The DUF4242 domain-containing protein from Trebonia poses a mixed chemical problem: its site sets aromatic and aliphatic side chains among charged ones, mostly acidic, across strands, a loop and a helical stretch.

Target sequence: MADKITYYAIIDDSSSLEHPAGVIRRIENDEREIDEVFSRNLTWEFSSLLYSAEHGDLTNDFTVITEDEATQVIERIRAESVDPE

Starting minibinder, 92 residues: SLNKKIKEIFKIAKIMAIILMESGLSDKEKKEGLKIIKDFLKKKMKKVVKDKKKQKRDLNAIEEVIDNLAKYGATKEQLLDGLNYLASKMTN

A model of the two together, with the target as the first chain:
Amino acid sequence: MADKITYYAIIDDSSSLEHPAGVIRRIENDEREIDEVFSRNLTWEFSSLLYSAEHGDLTNDFTVITEDEATQVIERIRAESVDPE
Amino acid sequence: SLNKKIKEIFKIAKIMAIILMESGLSDKEKKEGLKIIKDFLKKKMKKVVKDKKKQKRDLNAIEEVIDNLAKYGATKEQLLDGLNYLASKMTN
Repeated sequence: MADKITYYAIIDDSSSLEHPAGVIRRIENDEREIDEVFSRNLTWEFSSLLYSAEHGDLTNDFTVITEDEATQVIERIRAESVDPE
Repeated sequence: SLNKKIKEIFKIAKIMAIILMESGLSDKEKKEGLKIIKDFLKKKMKKVVKDKKKQKRDLNAIEEVIDNLAKYGATKEQLLDGLNYLASKMTN
């Protein structure tokens, strides 16, 4: 079974689509679904954030983005984590 | 009811998680403890969920979430969040 991966930009009060706060990926197929956030540890970590937002528990906005756009956010996070001036 | 049984299973798992994470155990020992909690959840859910399609999805979700949490060394709060997510996802 092939996985479907959807990327989401995390947008809060201090961020925008051009400079998102972070990125979530949703990995799913007929048998499974898991949401992961790209963390400041530079790894994909389990996250309930998108699930919670879908159930009305959060005020964050989530916007579907392309894999290329997700990569740009990831690379910005990596750069910030190595040399956070 | 099935929802009640699932909630009780996860109540126990959360107690196990708190004991594990508040221990003075090493990171390696905590990862082993997470595997024990995973195996506990899988065993109990397999016993109470009779619908094979739901059972397969529930067991897969437990495996993936706990394995992910163990891989990066989740905090107590992250582990409890994962368990709450799983309980919510497996009940209506």

Every structure and binding effect here is a computed estimate, plausible perhaps, but not measured. All substitutions are in the binder, which meets the target through helices 3 and 4. Each trial is compared with the current lead, initially the starting design.

## Trial 1

Problem: With E to P at position 64 and K to R at position 89, is predicted binding stronger or weaker?

Solution: Stronger, and both substitutions carry forward. On helix 3, P64 still rests against target R32 and I34 but gives up the salt bridge to R32. On helix 4, R89 preserves the bridge to target E33. These contacts do not explain the gain, and neither substitution can be credited alone.

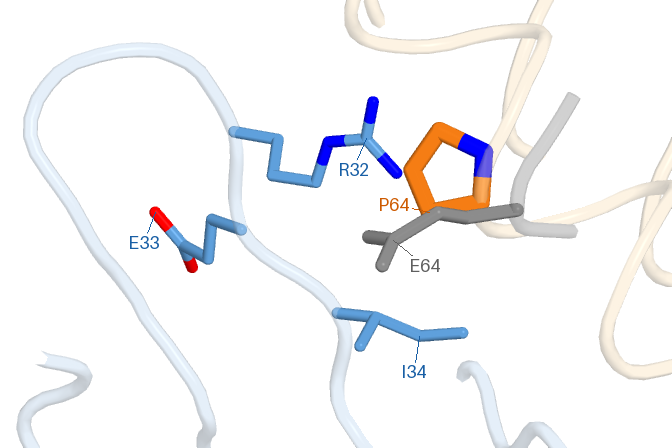
E to P at position 64, with the old side chain gray, the new one orange, and target R32, E33 and I34 blue. Only one of the repeated predictions is pictured each time, with dashes for its possible hydrogen bonds; the description keeps to bonds found in a majority of the models.

## Trial 2

Problem: Does Y to L at position 72 make the modelled binder stickier?

Solution: No, far less sticky. Y72, on helix 3, lies against target E45, while the leucine variant cannot be placed reliably. A broad ring may cover that glutamate better than a branched chain can.

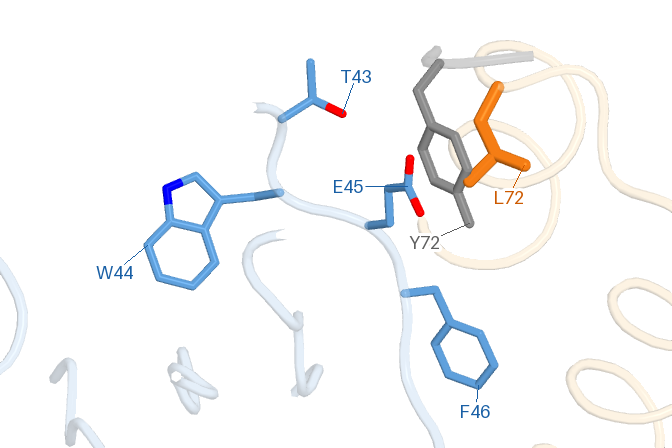
Y to L at position 72, beside target E45 and F46.

## Trial 3

Problem: Give a verdict on L to W at position 69: tighter, looser or unchanged predicted binding?

Solution: Much looser. L69, on helix 3, touches target F46. With tryptophan no dependable pose emerges, perhaps because its double ring is too bulky here.

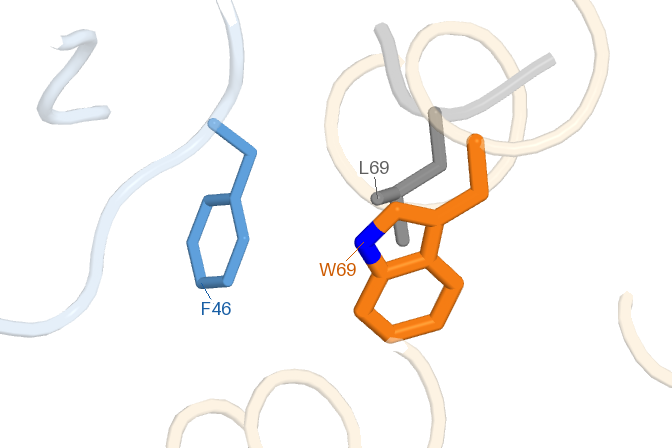
L to W at position 69, beside target F46.

## Trial 4

Problem: Do Y to A at position 72 and Q to I at position 78 reduce predicted affinity?

Solution: Yes, sharply. In the current lead, Y72 leans on target E45 and Q78, on helix 4, hydrogen-bonds to it. The variant's placement is uncertain, but losing both the ring and the amide plausibly leaves that glutamate without partners.

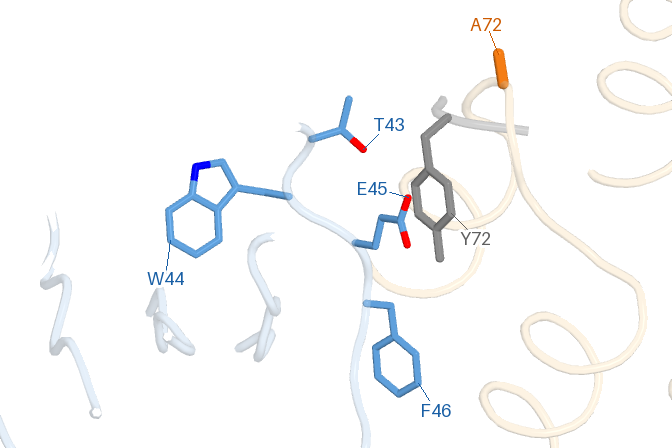
Y to A at position 72, overlaid on the earlier pose near target E45 and F46.

## Trial 5

Problem: Pick the word for predicted binding after L to F at position 69: stronger or weaker?

Solution: Stronger, so F69 joins the current lead. Like leucine, it contacts target F46, and a single ring may fill the space well without tryptophan's bulk. Elsewhere, binder N60 shifts its hydrogen bond from the backbone of target E31 to the side chain.

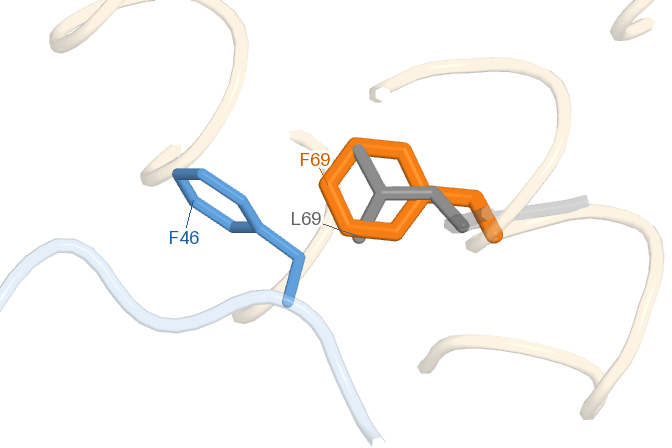
L to F at position 69, beside target F46.

## Trial 6

Problem: Are Y to V at position 85 and S to V at position 88 expected to make the binder stickier?

Solution: No, much less sticky. On helix 4, Y85 nestles against target F46 and Y51, while binder S88 touches and hydrogen-bonds to that same Y51. Valines supply neither ring nor hydroxyl, which may be why no convincing complex is modelled.

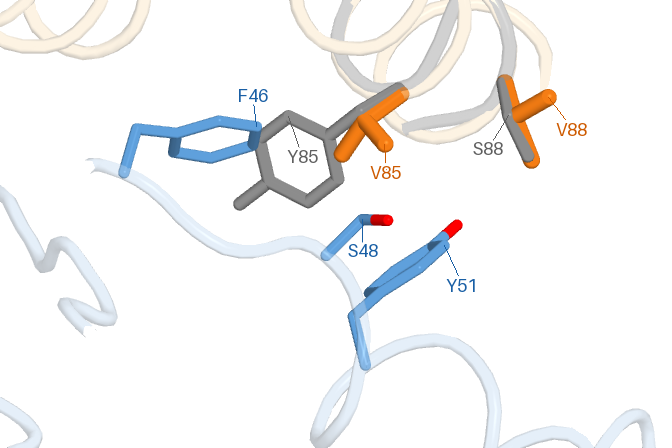
Y to V at position 85 and S to V at position 88, overlaid on the earlier pose near target F46, S48 and Y51.

## Trial 7

Problem: Is computed binding tighter, looser or the same with Y to Q at position 72?

Solution: Far looser. The contact of Y72 with target E45 gives way to an uncertain pose. Polar glutamine fails as nonpolar leucine does, suggesting that tyrosine's shape matters.

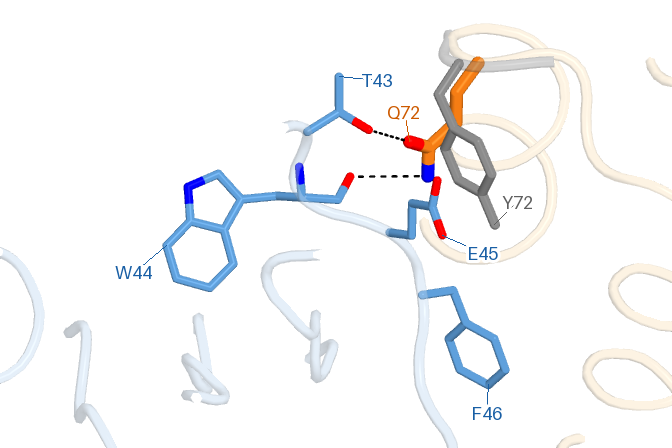
Y to Q at position 72, beside target E45 and F46.

## Trial 8

Problem: Do N to Y at position 60 and Y to M at position 85 lower expected affinity?

Solution: Yes, greatly. N60, on helix 3, hydrogen-bonds to target E31, and binder Y85 covers target F46 and Y51. The variant has no trustworthy pose, and crowding at 60, lost aromatic packing at 85, or both could be responsible.

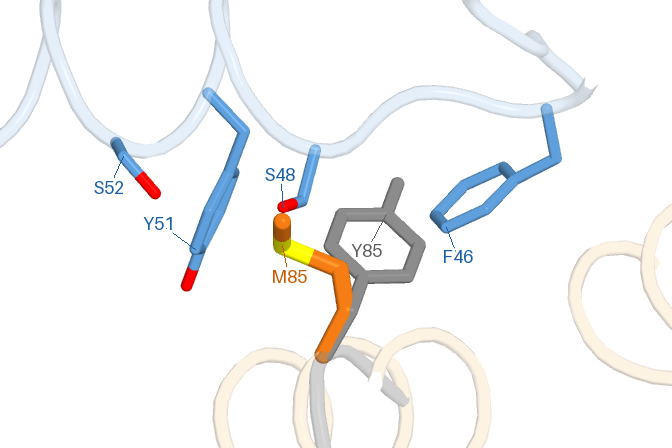
Y to M at position 85, overlaid on the earlier pose near target F46, S48 and Y51.

## Trial 9

Problem: Does modelled binding become stronger or weaker with V to N at position 65 and N to E at position 92?

Solution: Much weaker. V65, on helix 3, sits against target F46, and the binder's terminal N92 hydrogen-bonds to target Y51. The new contacts are unresolved, but a polar amide may suit the phenyl ring poorly, and extra negative charge may be unwelcome near an acidic target.

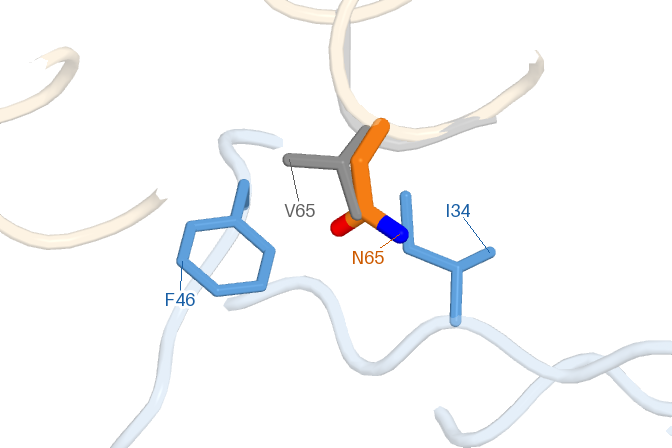
V to N at position 65, overlaid on the earlier pose near target I34 and F46.

## Trial 10

Problem: Is R to K at position 89 predicted to make the binder stickier?

Solution: No, far less sticky. R89 only grazes target E33 and Y51 in the current lead, yet the lysine variant cannot be positioned reliably. The contacts do not explain this, especially as K89 forms a salt bridge in the starting design.

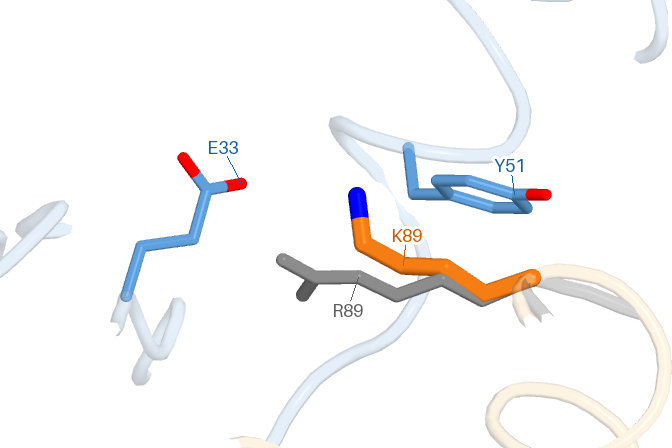
R to K at position 89, overlaid on the earlier pose near target E33 and Y51.

## Trial 11

Problem: Judge N to H at position 68 with Y to G at position 85: tighter, looser or equal predicted binding?

Solution: Far looser. N68, on helix 3, touches target E45 and F46 and hydrogen-bonds to target E36 and the backbone of W44 and F46. Histidine may disturb this network, while glycine removes the ring covering target F46 and Y51. No clear pose results, and the two effects cannot be separated.

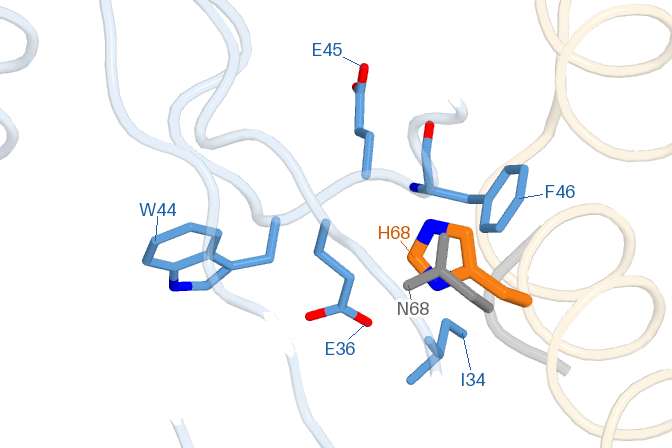
N to H at position 68, beside target E36, W44 and F46.

## Trial 12

Problem: Does P to M at position 64 reduce computed affinity?

Solution: Yes, severely. P64 rests on target R32 and I34, whereas the methionine variant's placement is doubtful. A long, flexible chain with no charge to attract the arginine may fit poorly.

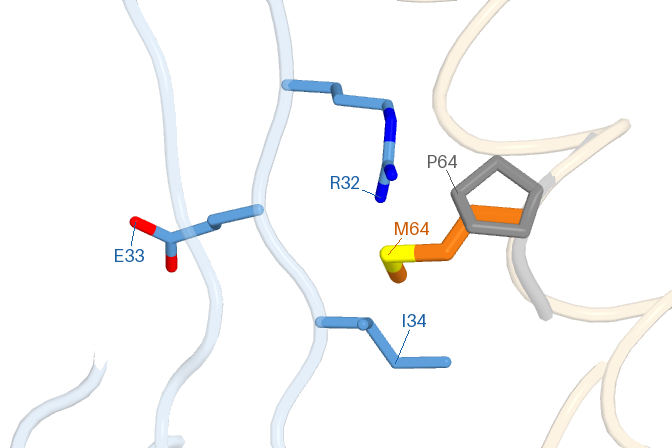
P to M at position 64, overlaid on the earlier pose near target R32 and I34.

## Trial 13

Problem: Stronger or weaker: which describes predicted binding with N to I at position 68?

Solution: Weaker, by a wide margin. Isoleucine's side chain cannot reproduce the hydrogen bonds from N68 to target E36, W44 and F46, and no reliable pose shows anything replacing them. Its branching next to the backbone may also sit awkwardly in this helix.

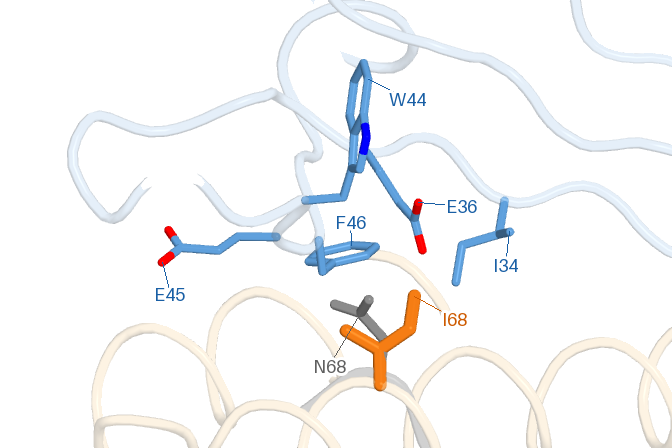
N to I at position 68, beside target E36, W44 and F46.

## Trial 14

Problem: Do K to N at position 56 and S to W at position 88 make the modelled binder stickier?

Solution: No, much less sticky. Asparagine lacks the charge that pairs K56, on helix 3, with target E31, and tryptophan replaces the small hydroxyl bonded to target Y51. With the pose unsettled, lost attraction and crowding are both possible causes.

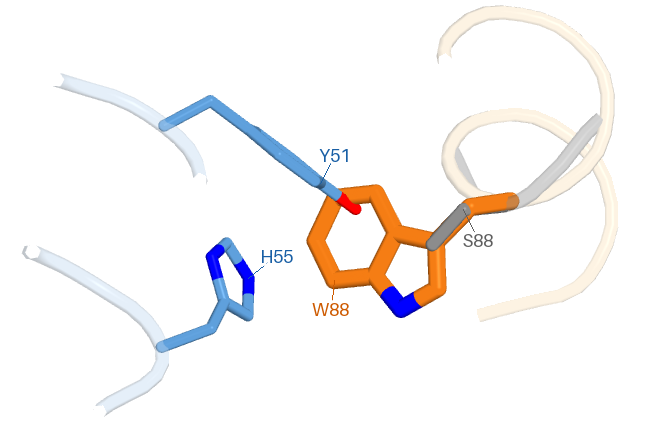
S to W at position 88, overlaid on the earlier pose near target Y51 and H55.

## Trial 15

Problem: Give a verdict on P to D at position 64: is binding expected to be tighter, looser or the same?

Solution: Tighter, and D64 carries forward. It trades proline's packing against target R32 and I34 for a salt bridge with R32. Binder R57 now engages target D30 and E31, and binder N60 returns to the E31 backbone, though binder Q78 releases target E45. Charge pairing probably helps, as may removing proline from a helix.

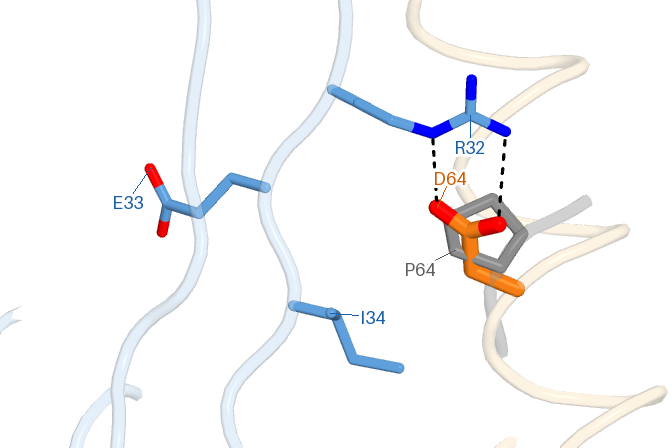
P to D at position 64, beside target R32 and I34.

## Trial 16

Problem: Do N to L at position 68 and F to L at position 69 reduce predicted affinity?

Solution: No, they raise it, and both enter the current lead. L68 exchanges asparagine's hydrogen bonds for packing across target I34, E36 and F46, while L69 only brushes F46. Binder Y72 gains a hydrogen bond to that residue's backbone, and binder Q78 regains target E45. Leucine branches farther out than isoleucine and may fit better, but positions 64 and 69 also differ between those variants.

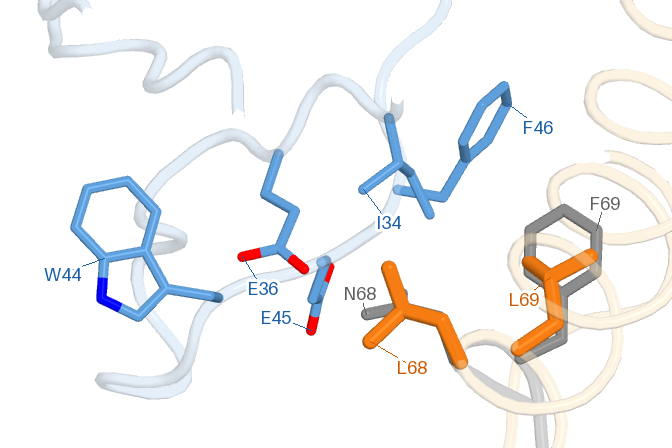
N to L at position 68 and F to L at position 69, beside target I34, E36 and F46.

## Trial 17

Problem: Is the binder expected to be stickier with D to R at position 64?

Solution: No, far less sticky. D64 pairs with target R32, and reversing its charge leaves no credible pose. Repulsion between the two arginines is a likely reason.

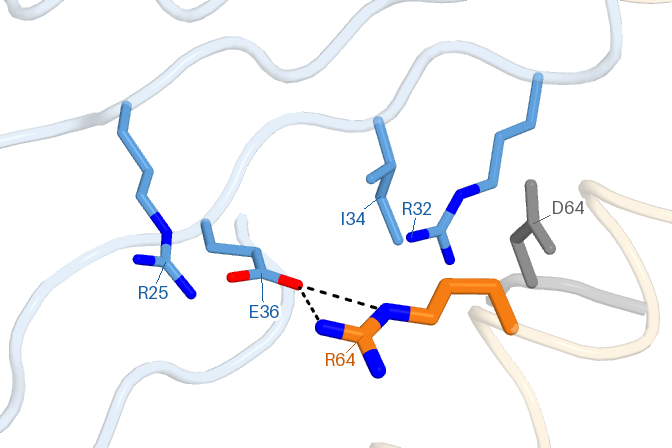
D to R at position 64, beside target R25, R32, I34 and E36.

## Trial 18

Problem: Tighter, looser or the same: what is predicted for L to K at position 68?

Solution: Looser. K68 forms a salt bridge with target E36 but loses leucine's contact with target I34 and F46, and binder Q78 lets go of target E45. The charge pair apparently cannot repay those losses.

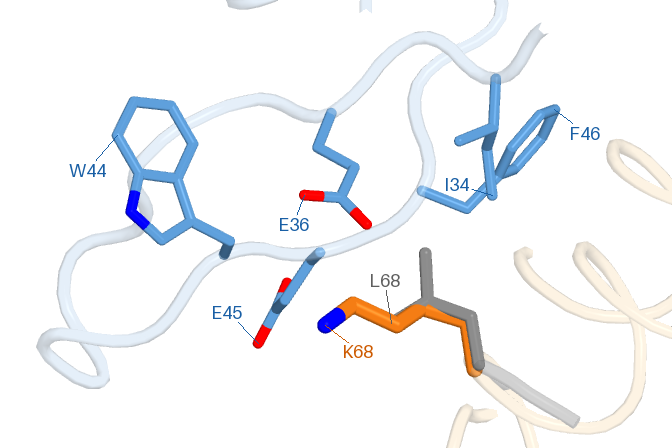
L to K at position 68, beside target I34, E36 and F46.

## Trial 19

Problem: Do R to K at position 57 and L to E at position 68 reduce modelled affinity?

Solution: Yes, they reduce it. On helix 3, R57 hydrogen-bonds to the backbone of target D30 and lies against target E31, but K57 scarcely reaches either. E68 gains a hydrogen bond to the backbone of target F46, yet loses target I34 and brings like charge close to target E36. Binder R89 also loses contacts with target Y51. Either substitution could contribute.

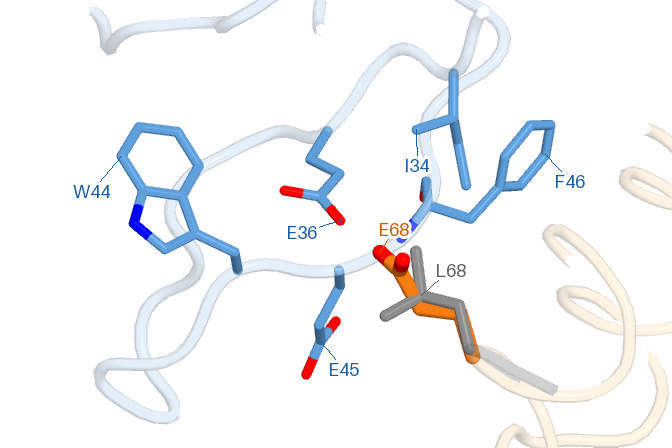
L to E at position 68, beside target I34, E36 and F46.

## What this target wants

The best design overall comes from trial 16 and is predicted to bind far better than the start, from which it differs by D64, L68 and R89.

Final sequence: SLNKKIKEIFKIAKIMAIILMESGLSDKEKKEGLKIIKDFLKKKMKKVVKDKKKQKRDLNAIEDVIDLLAKYGATKEQLLDGLNYLASRMTN

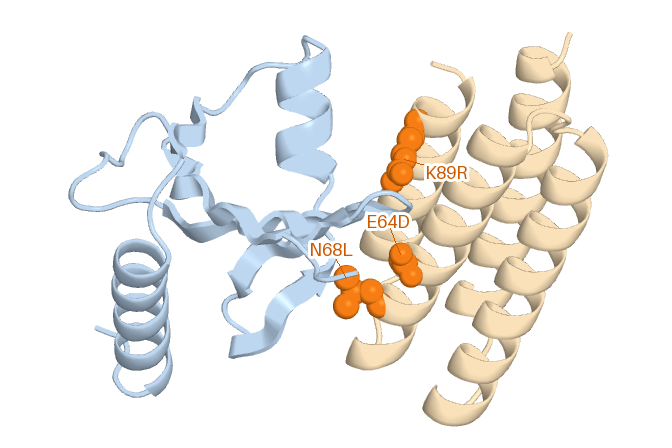
The final complex, with the target pale blue, the binder pale orange and the side chains that differ from the start as orange spheres.

The predictions favor nonpolar and aromatic cover around target F46, supplied by binder V65, L68 and Y85, with tyrosine at 72 lying against target E45. Position 69 accommodates leucine or phenylalanine.

Around that center they favor polar partners: aspartate at 64 for target R32, binder R57 and N60 for the target's D30 and E31 loop, Q78 for target E45, and D81 for target S48. Target Y51 is held by binder Y85, a small hydroxyl at 88, arginine at 89 and an amide at 92.

The predictions disfavor leucine or glutamine at 72, tryptophan at 69, methionine or arginine at 64, isoleucine or lysine at 68, and lysine at 89. Substitutions at 56, 57, 60, 65, 78, 85, 88 and 92 fare poorly too, but they appear only in pairs, so each position's own importance is less certain.